The target was a YCII-related domain-containing protein. Its binding site combined helices, strands and neighbouring loops, and the binder was a nanobody. Every structure and outcome here was computed, and none was confirmed by experiment.

Target sequence: MKYLVMVQGTQADYEAMAGKGSADSPAWNEKDMQAMVAFMQKINDDLAESGELVDGQGLTSPARTRHVSLDGEGRPVVTDGPYGETKEVLAGYWVLDCASLERVTEIAARVARCPQPEGAPEYPVVIRPIAGSADEI

Starting nanobody: QVQLQESGGGLVQAGGSLRLSCAGSGRFYSITAVAWFRQAPGKEREFVSSINIIFSKTVYRDSVKGRFTIARDNAANAVYLQMNSLKPEDTAVYYCAASSVFSDYTYWGQGTQVTVSS

The two are predicted to dock like this:
Amino acid sequence: MKYLVMVQGTQADYEAMAGKGSADSPAWNEKDMQAMVAFMQKINDDLAESGELVDGQGLTSPARTRHVSLDGEGRPVVTDGPYGETKEVLAGYWVLDCASLERVTEIAARVARCPQPEGAPEYPVVIRPIAGSADEI
Amino acid sequence: QVQLQESGGGLVQAGGSLRLSCAGSGRFYSITAVAWFRQAPGKEREFVSSINIIFSKTVYRDSVKGRFTIARDNAANAVYLQMNSLKPEDTAVYYCAASSVFSDYTYWGQGTQVTVSS
């Protein structure tokens, strides 16, 4: 069965990772970045070796977001930019093909242990089963 | 500062193989993606292949799929491009480029010449 596993972040978190810390998210230094990269590479290498990794991507900061809606006449309304400095949005995801919800929960718990600077905000890792994936439709 | 150094270019006959290497130094720890681009004389620079270093996701230009393979070497802090079944139209200067912290490609190597003779 396939699952979408999502990690969240804010504009403030992205700025902190670039070295611009704030009261909402402490700045990341070289050691912090190296620890995060090494940890995530190991998870992804393990998932590729087990055949469970279908896809995975990190997304750019919310500042690069485009919103598209329709007005009362069905015309596109386009706005650019973040929701706000502390609004949690999708920062990255995996598509995993796992034998069970218990297995994907174990992987998500491992993702949740990713190293961060002291005082960094924490968000739940979110799992959504992908519709129709169990039957290979 | 991130510095990139390409190597492995040269002259090869059509149907032959080459392996290009992109070695990173300096602040390479902040790099999240590496790509190969190429530029033939009188043509625009074009994308060849990329790898996301965190997720190991690879992308290939259609004309090189099945012939070229991009991979990283964790031990050597490097990315390489294995080029098989080379054709004269693969002749170009090949550039390594790197992206830091979910940004566009901002770091570039000096390039390595690949020449495929008929």
């Amino acid at each position: 069965m396939k699952y979408l596993v999502m990690v969240q972040g804010t504009q403030a978190d992205y700025e902190a990772m670039a070295g611009k810390g704030s009261a909402d998210s402490p700045a990341w230094n070289e050691k912090d970045m190296q620890a995060m990269v090494a940890f995530m590479q190991k998870i992804n290498d393990d998932l590729a070796e087990s055949g469970e990794l279908v896809d995975g991507q990190g997304l750019t900061s919310p500042a690069r977001t485009r919103h598209v809606s329709l007005d009362g006449e069905g015309r596109p309304v386009v706005t650019d930019g973040p929701y706000g400095e502390t609004k949690e949005v999708l920062a990255g995801y995996w598509v995993l093909d796992c034998a069970s919800l218990e297995r994907v929960t174990e992987i998500a718990a491992r993702v949740a242990r990713c190293p961060q600077p002291e005082g960094a905000p924490e968000y739940p890792v979110v799992i959504r089963p992908i519709a129709g994936s169990a039957d290979e439709i | 500062q991130v510095q990139l150094q390409e190597s492995g270019g040269g002259l090869v006959q059509a149907g032959g193989s080459l392996r290009l290497s992109c070695a990173g130094s300096g602040r390479f720890y902040s790099i999240t993606a590496v790509a190969w681009f190429r530029q033939a004389p009188g043509k625009e620079r074009e994308f060849v292949s990329s790898i996301n270093i965190i997720f190991s996701k690879t992308v290939y230009r259609d004309s090189v799929k099945g012939r070229f393979t991009i991979a990283r070497d964790n031990a050597a802090n490097a990315v390489y491009l294995q080029m098989n079944s080379l054709k004269p139209e693969d002749t170009a200067v090949y550039y390594c480029a790197a992206s830091s912290v979910f940004s566009d490609y901002t770091y570039w190597g000096q390039g390595t010449q690949v020449t495929v003779s008929s």

Residues are numbered sequentially along each chain, without an antibody numbering scheme. Initially, the binder's CDR1 loop rested on a helix around target Met33, CDR2 reached from target Asn44 to the strand at Gly56, and CDR3 touched target Tyr14, Met17, Gly58 and Arg64. Below, edited residues always belong to the binder and their contact partners to the target.

The first candidate changed Asn52 to Asp in CDR2, where the asparagine had grazed Gln57. The result was improved predicted binding, and the edit was kept. Asp52 made no persistent contact with the target, so the contacts did not explain the gain.

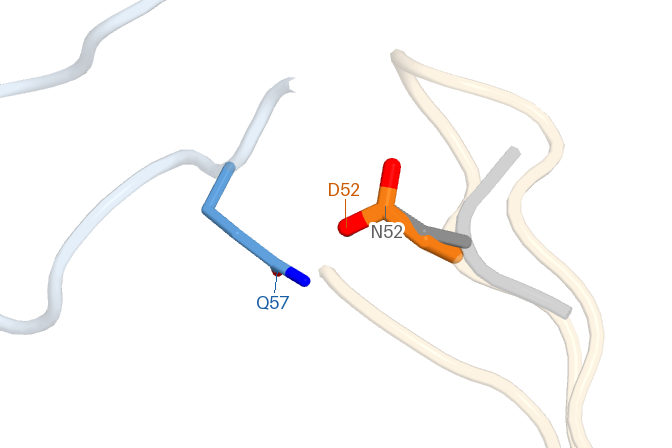
Asn52 to Asp near target Gln57, with the old side chain gray, the new one orange and the target blue. The close-ups each come from a single predicted structure, whose polar contacts are dashed; the text goes by what most predictions agree on, which may be fewer bonds.

The next combined Tyr29 to Asn in CDR1 with Phe55 to Trp in CDR2. Tyr29 had lain against Glu30 and Met33, and Phe55 against Asn44, Gly56, Gln57 and Trp94. When these edits entered the best design so far, predicted binding held about steady, and neither was kept. Asn29 only brushed Gln34, while Trp55 retained the old partners and added Gly58. A loss and a gain may have cancelled.

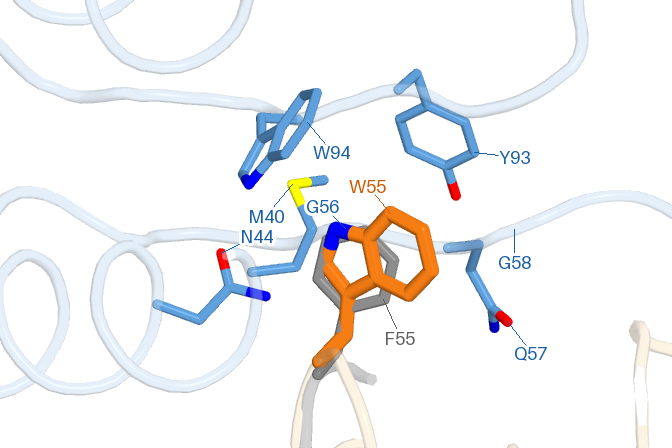
Phe55 to Trp beside target Asn44, Gly56, Gln57, Gly58 and Trp94.

Phe55 to Tyr added a hydroxyl to the ring lying between Asn44, Gly56, Gln57 and Trp94. This variant was predicted to bind far worse than the best design so far and was discarded. It could not be placed reliably on the target. Perhaps the hydroxyl would have been buried without a hydrogen-bond partner.

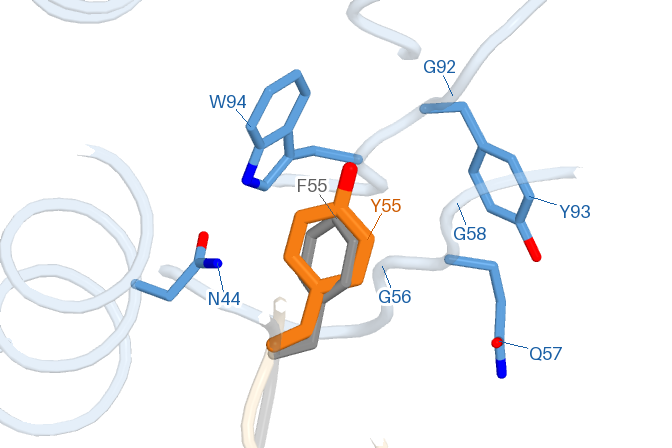
Phe55 to Tyr, overlaid on the earlier pose, near target Asn44, Gly56 and Trp94.

In CDR3, Val101 to Pro accompanied Ser103 to Leu. Val101 had touched Tyr14 and shared a backbone hydrogen bond with Ser61, while Ser103 had skimmed Arg64. The pair was a predicted setback and was dropped. Pro101 met Thr60, and Leu103 grazed Ala18. Binder Phe102 gained target Met17, but binder framework residue Arg72 lost target Gln41 and its salt bridge to Asp45. Proline lacks a backbone NH, which may explain the missing Ser61 bond, although either edit could have caused the decline.

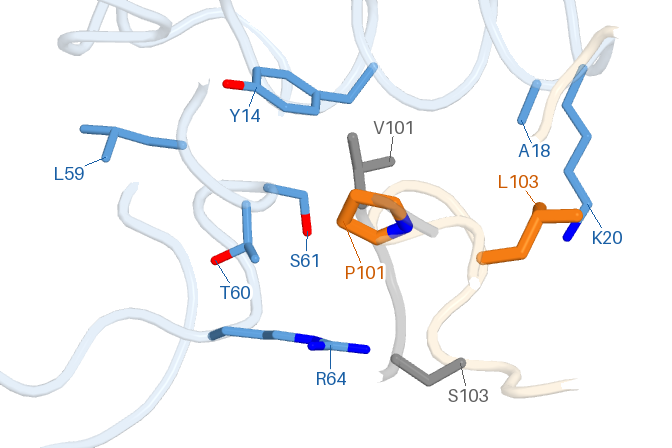
Val101 to Pro and Ser103 to Leu near target Ala18, Thr60, Ser61 and Arg64.

Ile54 to Ser came with Phe55 to Glu. Ile54 had contacted Met36 and Met40, its backbone bonding to Asn44, while Phe55 lay against Gly56 and Trp94. The outcome was much poorer predicted binding, and both edits were rejected. No dependable arrangement emerged, plausibly because polar side chains could not replace the hydrophobic packing of CDR2.

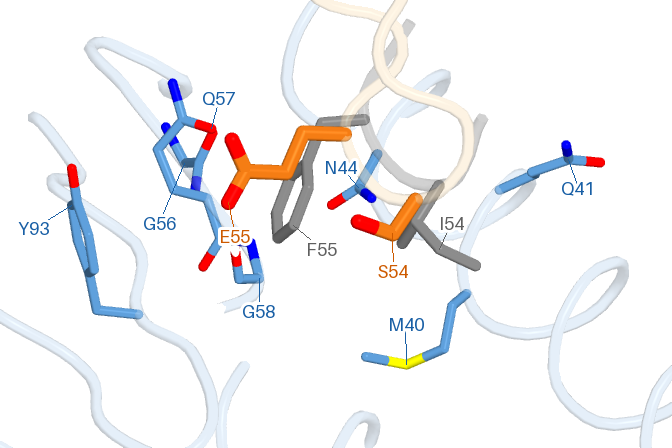
Ile54 to Ser and Phe55 to Glu, overlaid on the earlier pose, near target Met40, Asn44 and Gln57.

Ser100 to Arg lengthened a CDR3 residue that had lightly touched Arg64. With this edit, modelled binding declined, so serine stayed. Arg100 formed a salt bridge with Glu30, and binder Val101 shifted from target Tyr14 to Met33, while binder Ile53 lost its backbone hydrogen bond to target Gln41. The new charge pair apparently came at the cost of the fit elsewhere.

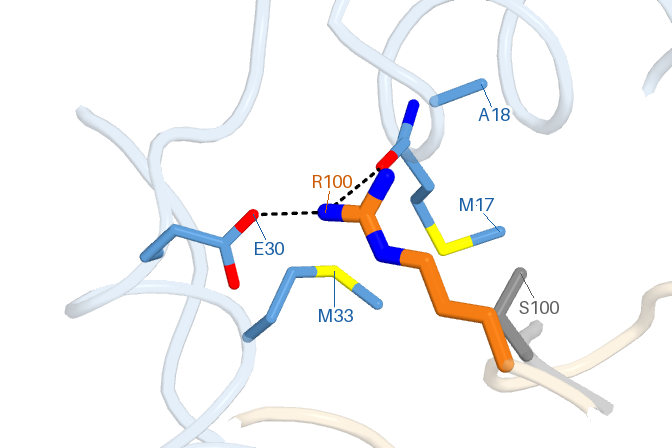
Ser100 to Arg near target Glu30 and Met33, with the old binder overlaid on the new pose.

Phe55 to Leu put a branched side chain where the ring had met Asn44, Gly56, Gln57 and Trp94. The variant was predicted to be a far weaker binder and was set aside. Its position on the target was uncertain. Hydrophobicity alone seemed insufficient: glycines leave a strand's backbone exposed, and a flat ring probably covered it better.

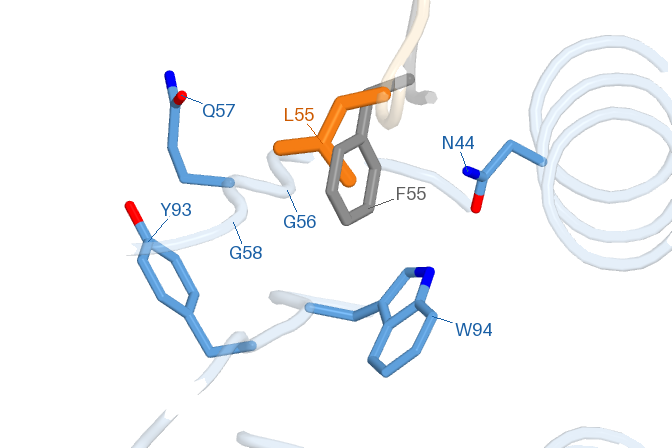
Phe55 to Leu, overlaid on the earlier pose, near target Gly56, Gln57, Gly58 and Trp94.

A CDR3 candidate joined Phe102 to Tyr with Tyr105 to Lys. Phe102 had rested on Ala18 and Ser61, whereas Tyr105 had no lasting partner. The pair was a predicted improvement, and both edits were carried forward. Tyr102 nestled among Tyr14, Met17, Ala18 and Met33, and binder Val101 exchanged target Tyr14 for Leu59. Lys105 remained without a partner. Fuller packing of the ring against the helices was a likely reason, though the edits were not separated.

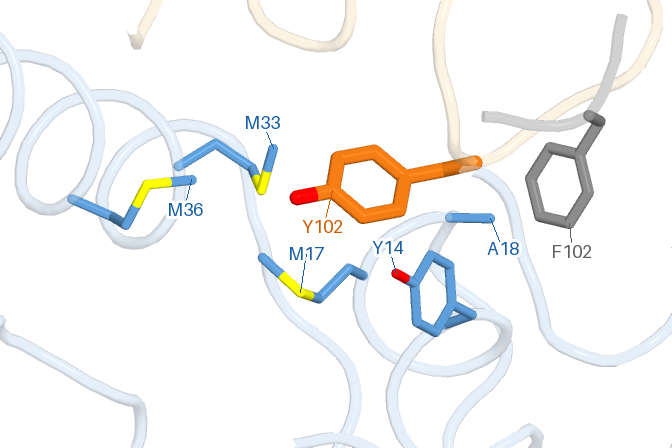
Phe102 to Tyr near target Tyr14, Met17, Ala18 and Met33, with the old binder overlaid on the new pose.

Asp104 to Ser altered the CDR3 residue that formed a salt bridge with Arg64. The result was poorer predicted binding, and aspartate stayed. Ser104 only skimmed Arg64, suggesting that a short, neutral side chain could not replace the charge attraction.

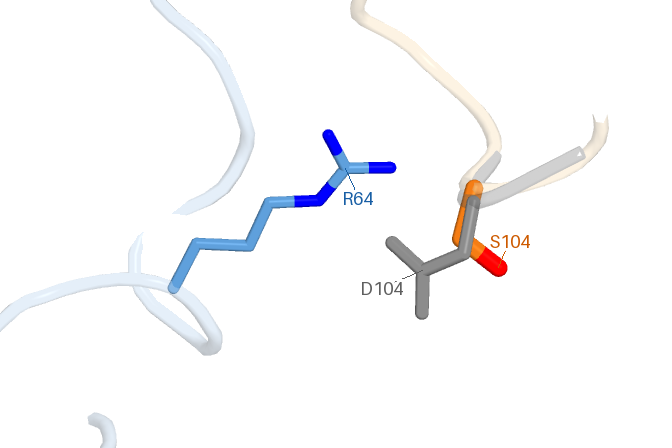
Asp104 to Ser beside target Arg64.

Tyr102 to Arg was paired with Ser103 to Arg. Tyr102 had sat among Tyr14, Met17, Ala18 and Met33, and Ser103 had brushed Arg64. With both introduced, predicted binding fell steeply, and neither was retained. No credible complex emerged. Positive charge may have suited neither the largely hydrophobic patch nor the neighbourhood of target Arg64.

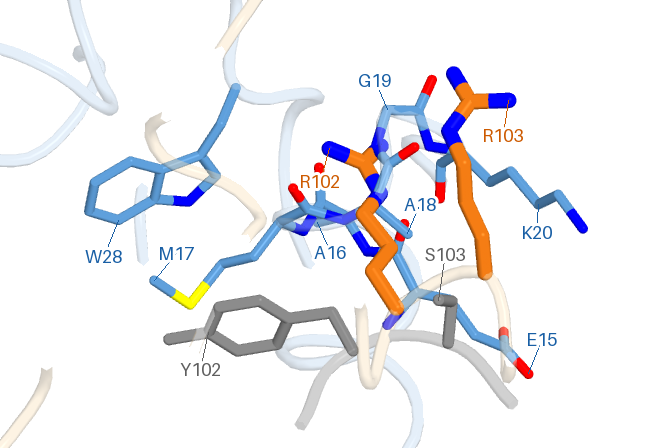
Tyr102 to Arg and Ser103 to Arg, overlaid on the earlier pose, near target Met17, Ala18 and Lys20.

Phe55 to Ile came with Tyr102 to Met. Phe55 had covered Gly56, Gln57, Gly58 and Trp94, and Tyr102 the helical patch around Met17. This candidate was computed to bind far worse than the best design so far and was rejected. It found no reliable placement. Losing both rings probably spoiled the packing, although the earlier leucine variant suggested that the loss at position 55 could have sufficed.

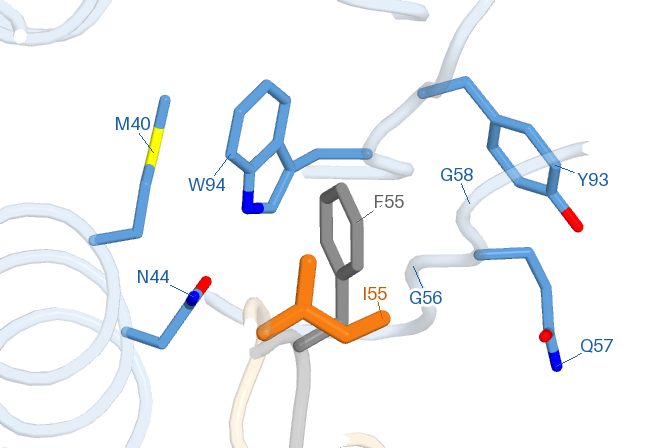
Phe55 to Ile near target Gly56, Gln57, Gly58 and Trp94.

Tyr29 to Lys accompanied Tyr102 to Ile. Tyr29 had touched Glu30 and Met33, and Tyr102 had touched Tyr14, Met17, Ala18 and Met33. Together they were a large predicted setback and were dropped. Lys29 found no lasting partner, while Ile102 kept the old contacts except Met33. Both positions thus let go of that methionine, a possible cause of the decline.

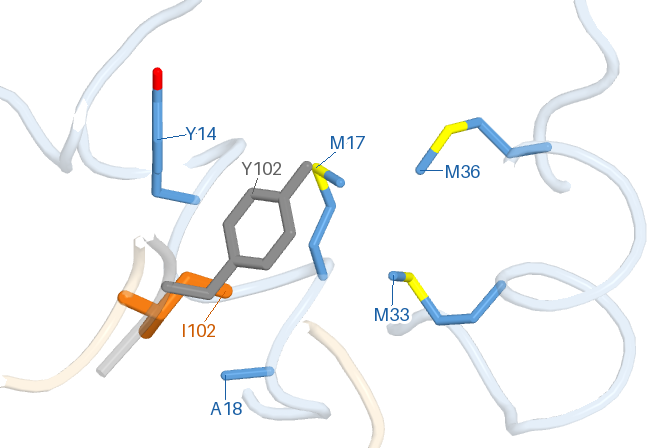
Tyr102 to Ile near target Tyr14, Met17, Ala18 and Met33.

Next came Tyr29 to Phe with Val101 to Asp. Tyr29 had rested on Glu30 and Met33, and Val101 on Leu59 and Thr60. The outcome was weaker predicted binding, so neither edit was kept. Phe29 preserved its contacts, while Asp101 held Leu59, lost Thr60 and made a backbone hydrogen bond with Ser61. The cost of partly burying a charge may have outweighed that bond.

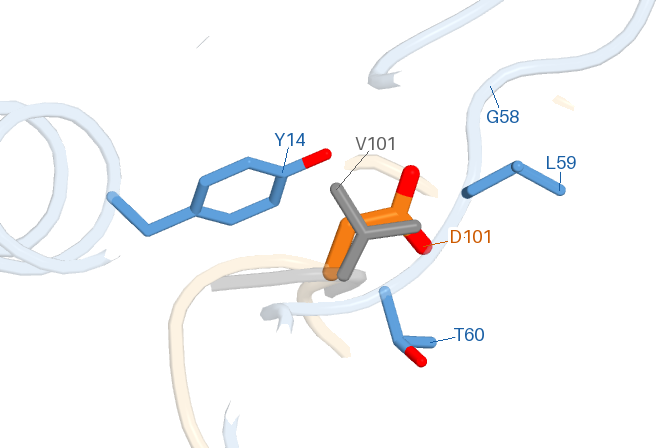
Val101 to Asp near target Tyr14, Gly58, Leu59 and Thr60.

Tyr29 to Phe was then combined with Ile53 to Leu in CDR2. Tyr29 had lain on Glu30 and Met33, and the backbone of Ile53 had bonded to Gln41. Modelled binding held roughly steady, and the best design so far stood. All those contacts survived, as might be expected of ring packing and a backbone bond. This pointed to Asp101 as the likelier cause of the preceding decline.

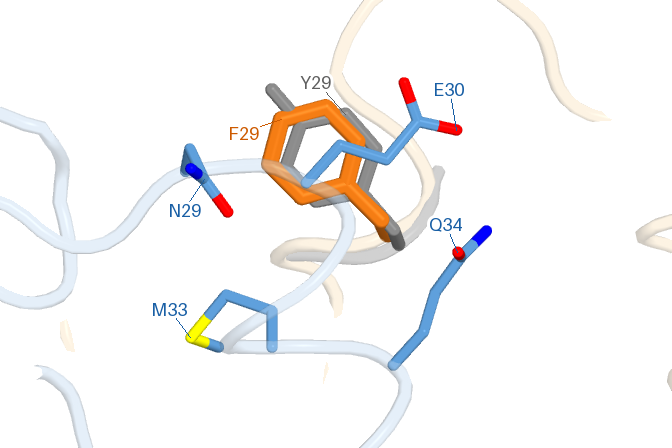
Tyr29 to Phe near target Glu30, Met33 and Gln34.

Another candidate joined Tyr29 to Lys with Phe55 to Tyr. Tyr29 had contacted Glu30 and Met33, and Phe55 had contacted Gly56, Gln57, Gly58 and Trp94. The variant was predicted to bind much more weakly and was discarded. Its arrangement on the target was unresolved, as with Phe55 to Tyr alone, so that edit may have been enough to cause the loss.

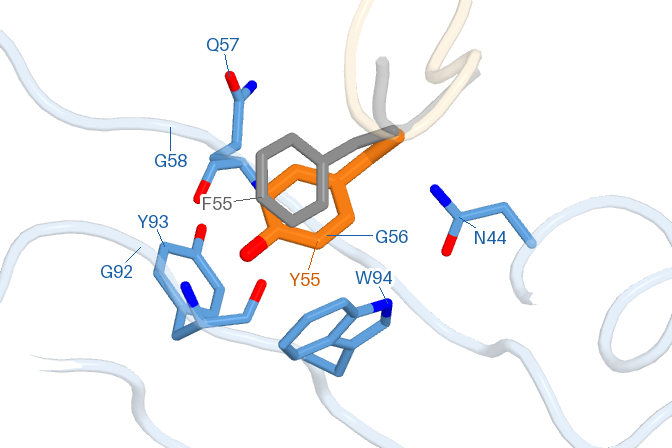
Phe55 to Tyr, overlaid on the earlier pose, near target Gly56, Gly58 and Trp94.

Ser30 to Leu in CDR1 came with Val101 to Asn. Ser30 had grazed Met33, and Val101 had lain against Leu59 and Thr60. The pair was a predicted improvement and was kept. Leu30 settled against Met33. Asn101 retained Leu59 and Thr60, hydrogen-bonded to the backbone of Gly58 and shared a backbone bond with Ser61. Added hydrophobic packing and a neutral amide pairing with the strand could each have helped, but neither edit was tested alone.

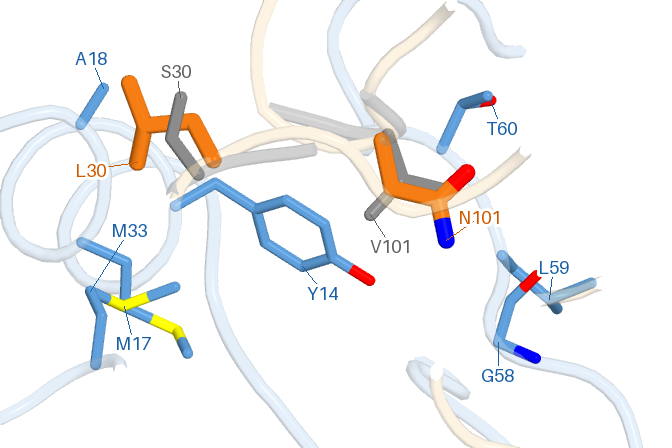
Ser30 to Leu and Val101 to Asn near target Met33, Gly58, Leu59 and Thr60.

That candidate was the best overall, with a confidently modelled interface and far better predicted binding than the start. It carried Ser30 to Leu, Asn52 to Asp, Val101 to Asn, Phe102 to Tyr and Tyr105 to Lys.

Final nanobody: QVQLQESGGGLVQAGGSLRLSCAGSGRFYLITAVAWFRQAPGKEREFVSSIDIIFSKTVYRDSVKGRFTIARDNAANAVYLQMNSLKPEDTAVYYCAASSNYSDKTYWGQGTQVTVSS

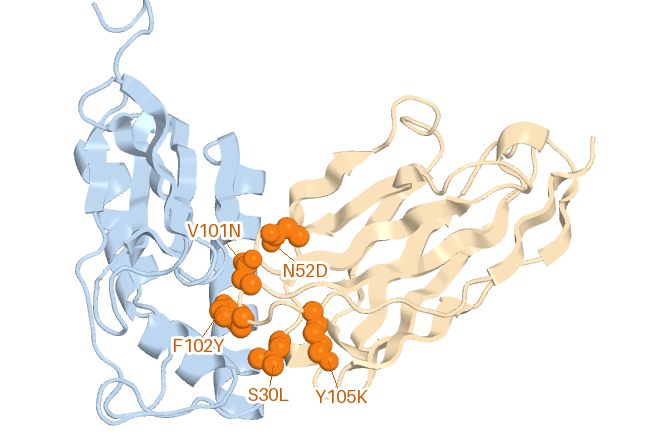
The final complex, with the target pale blue, the binder pale orange and the side chains that differ from the start as orange spheres.

The predictions favored a binder built around two aromatic side chains: Phe55 over the target's Gly56 strand and Trp94, and Tyr102 among target Tyr14, Met17 and Met33. Tryptophan appeared tolerable at position 55, though only in a paired edit. Around these rings, the favored designs placed hydrophobic Ile54 on target Met40, with the CDR2 backbone bonding to target Gln41 and Asn44. A ring at binder position 29 and leucine at 30 covered target Met33, and neutral Asn101 bonded to the target's backbone. Binder Asp104 was preferred to serine near target Arg64, although their salt bridge was absent from the final model. Binder Lys57 paired with target Asp55 but was never varied, and Asp52 was favored for reasons the contacts did not reveal.

The predictions disfavored tyrosine or leucine at binder position 55 and arginine at 100. Paired edits also cautioned, less certainly, against polar replacements at 54 and 55, proline or aspartate at 101, and giving up the ring at 102.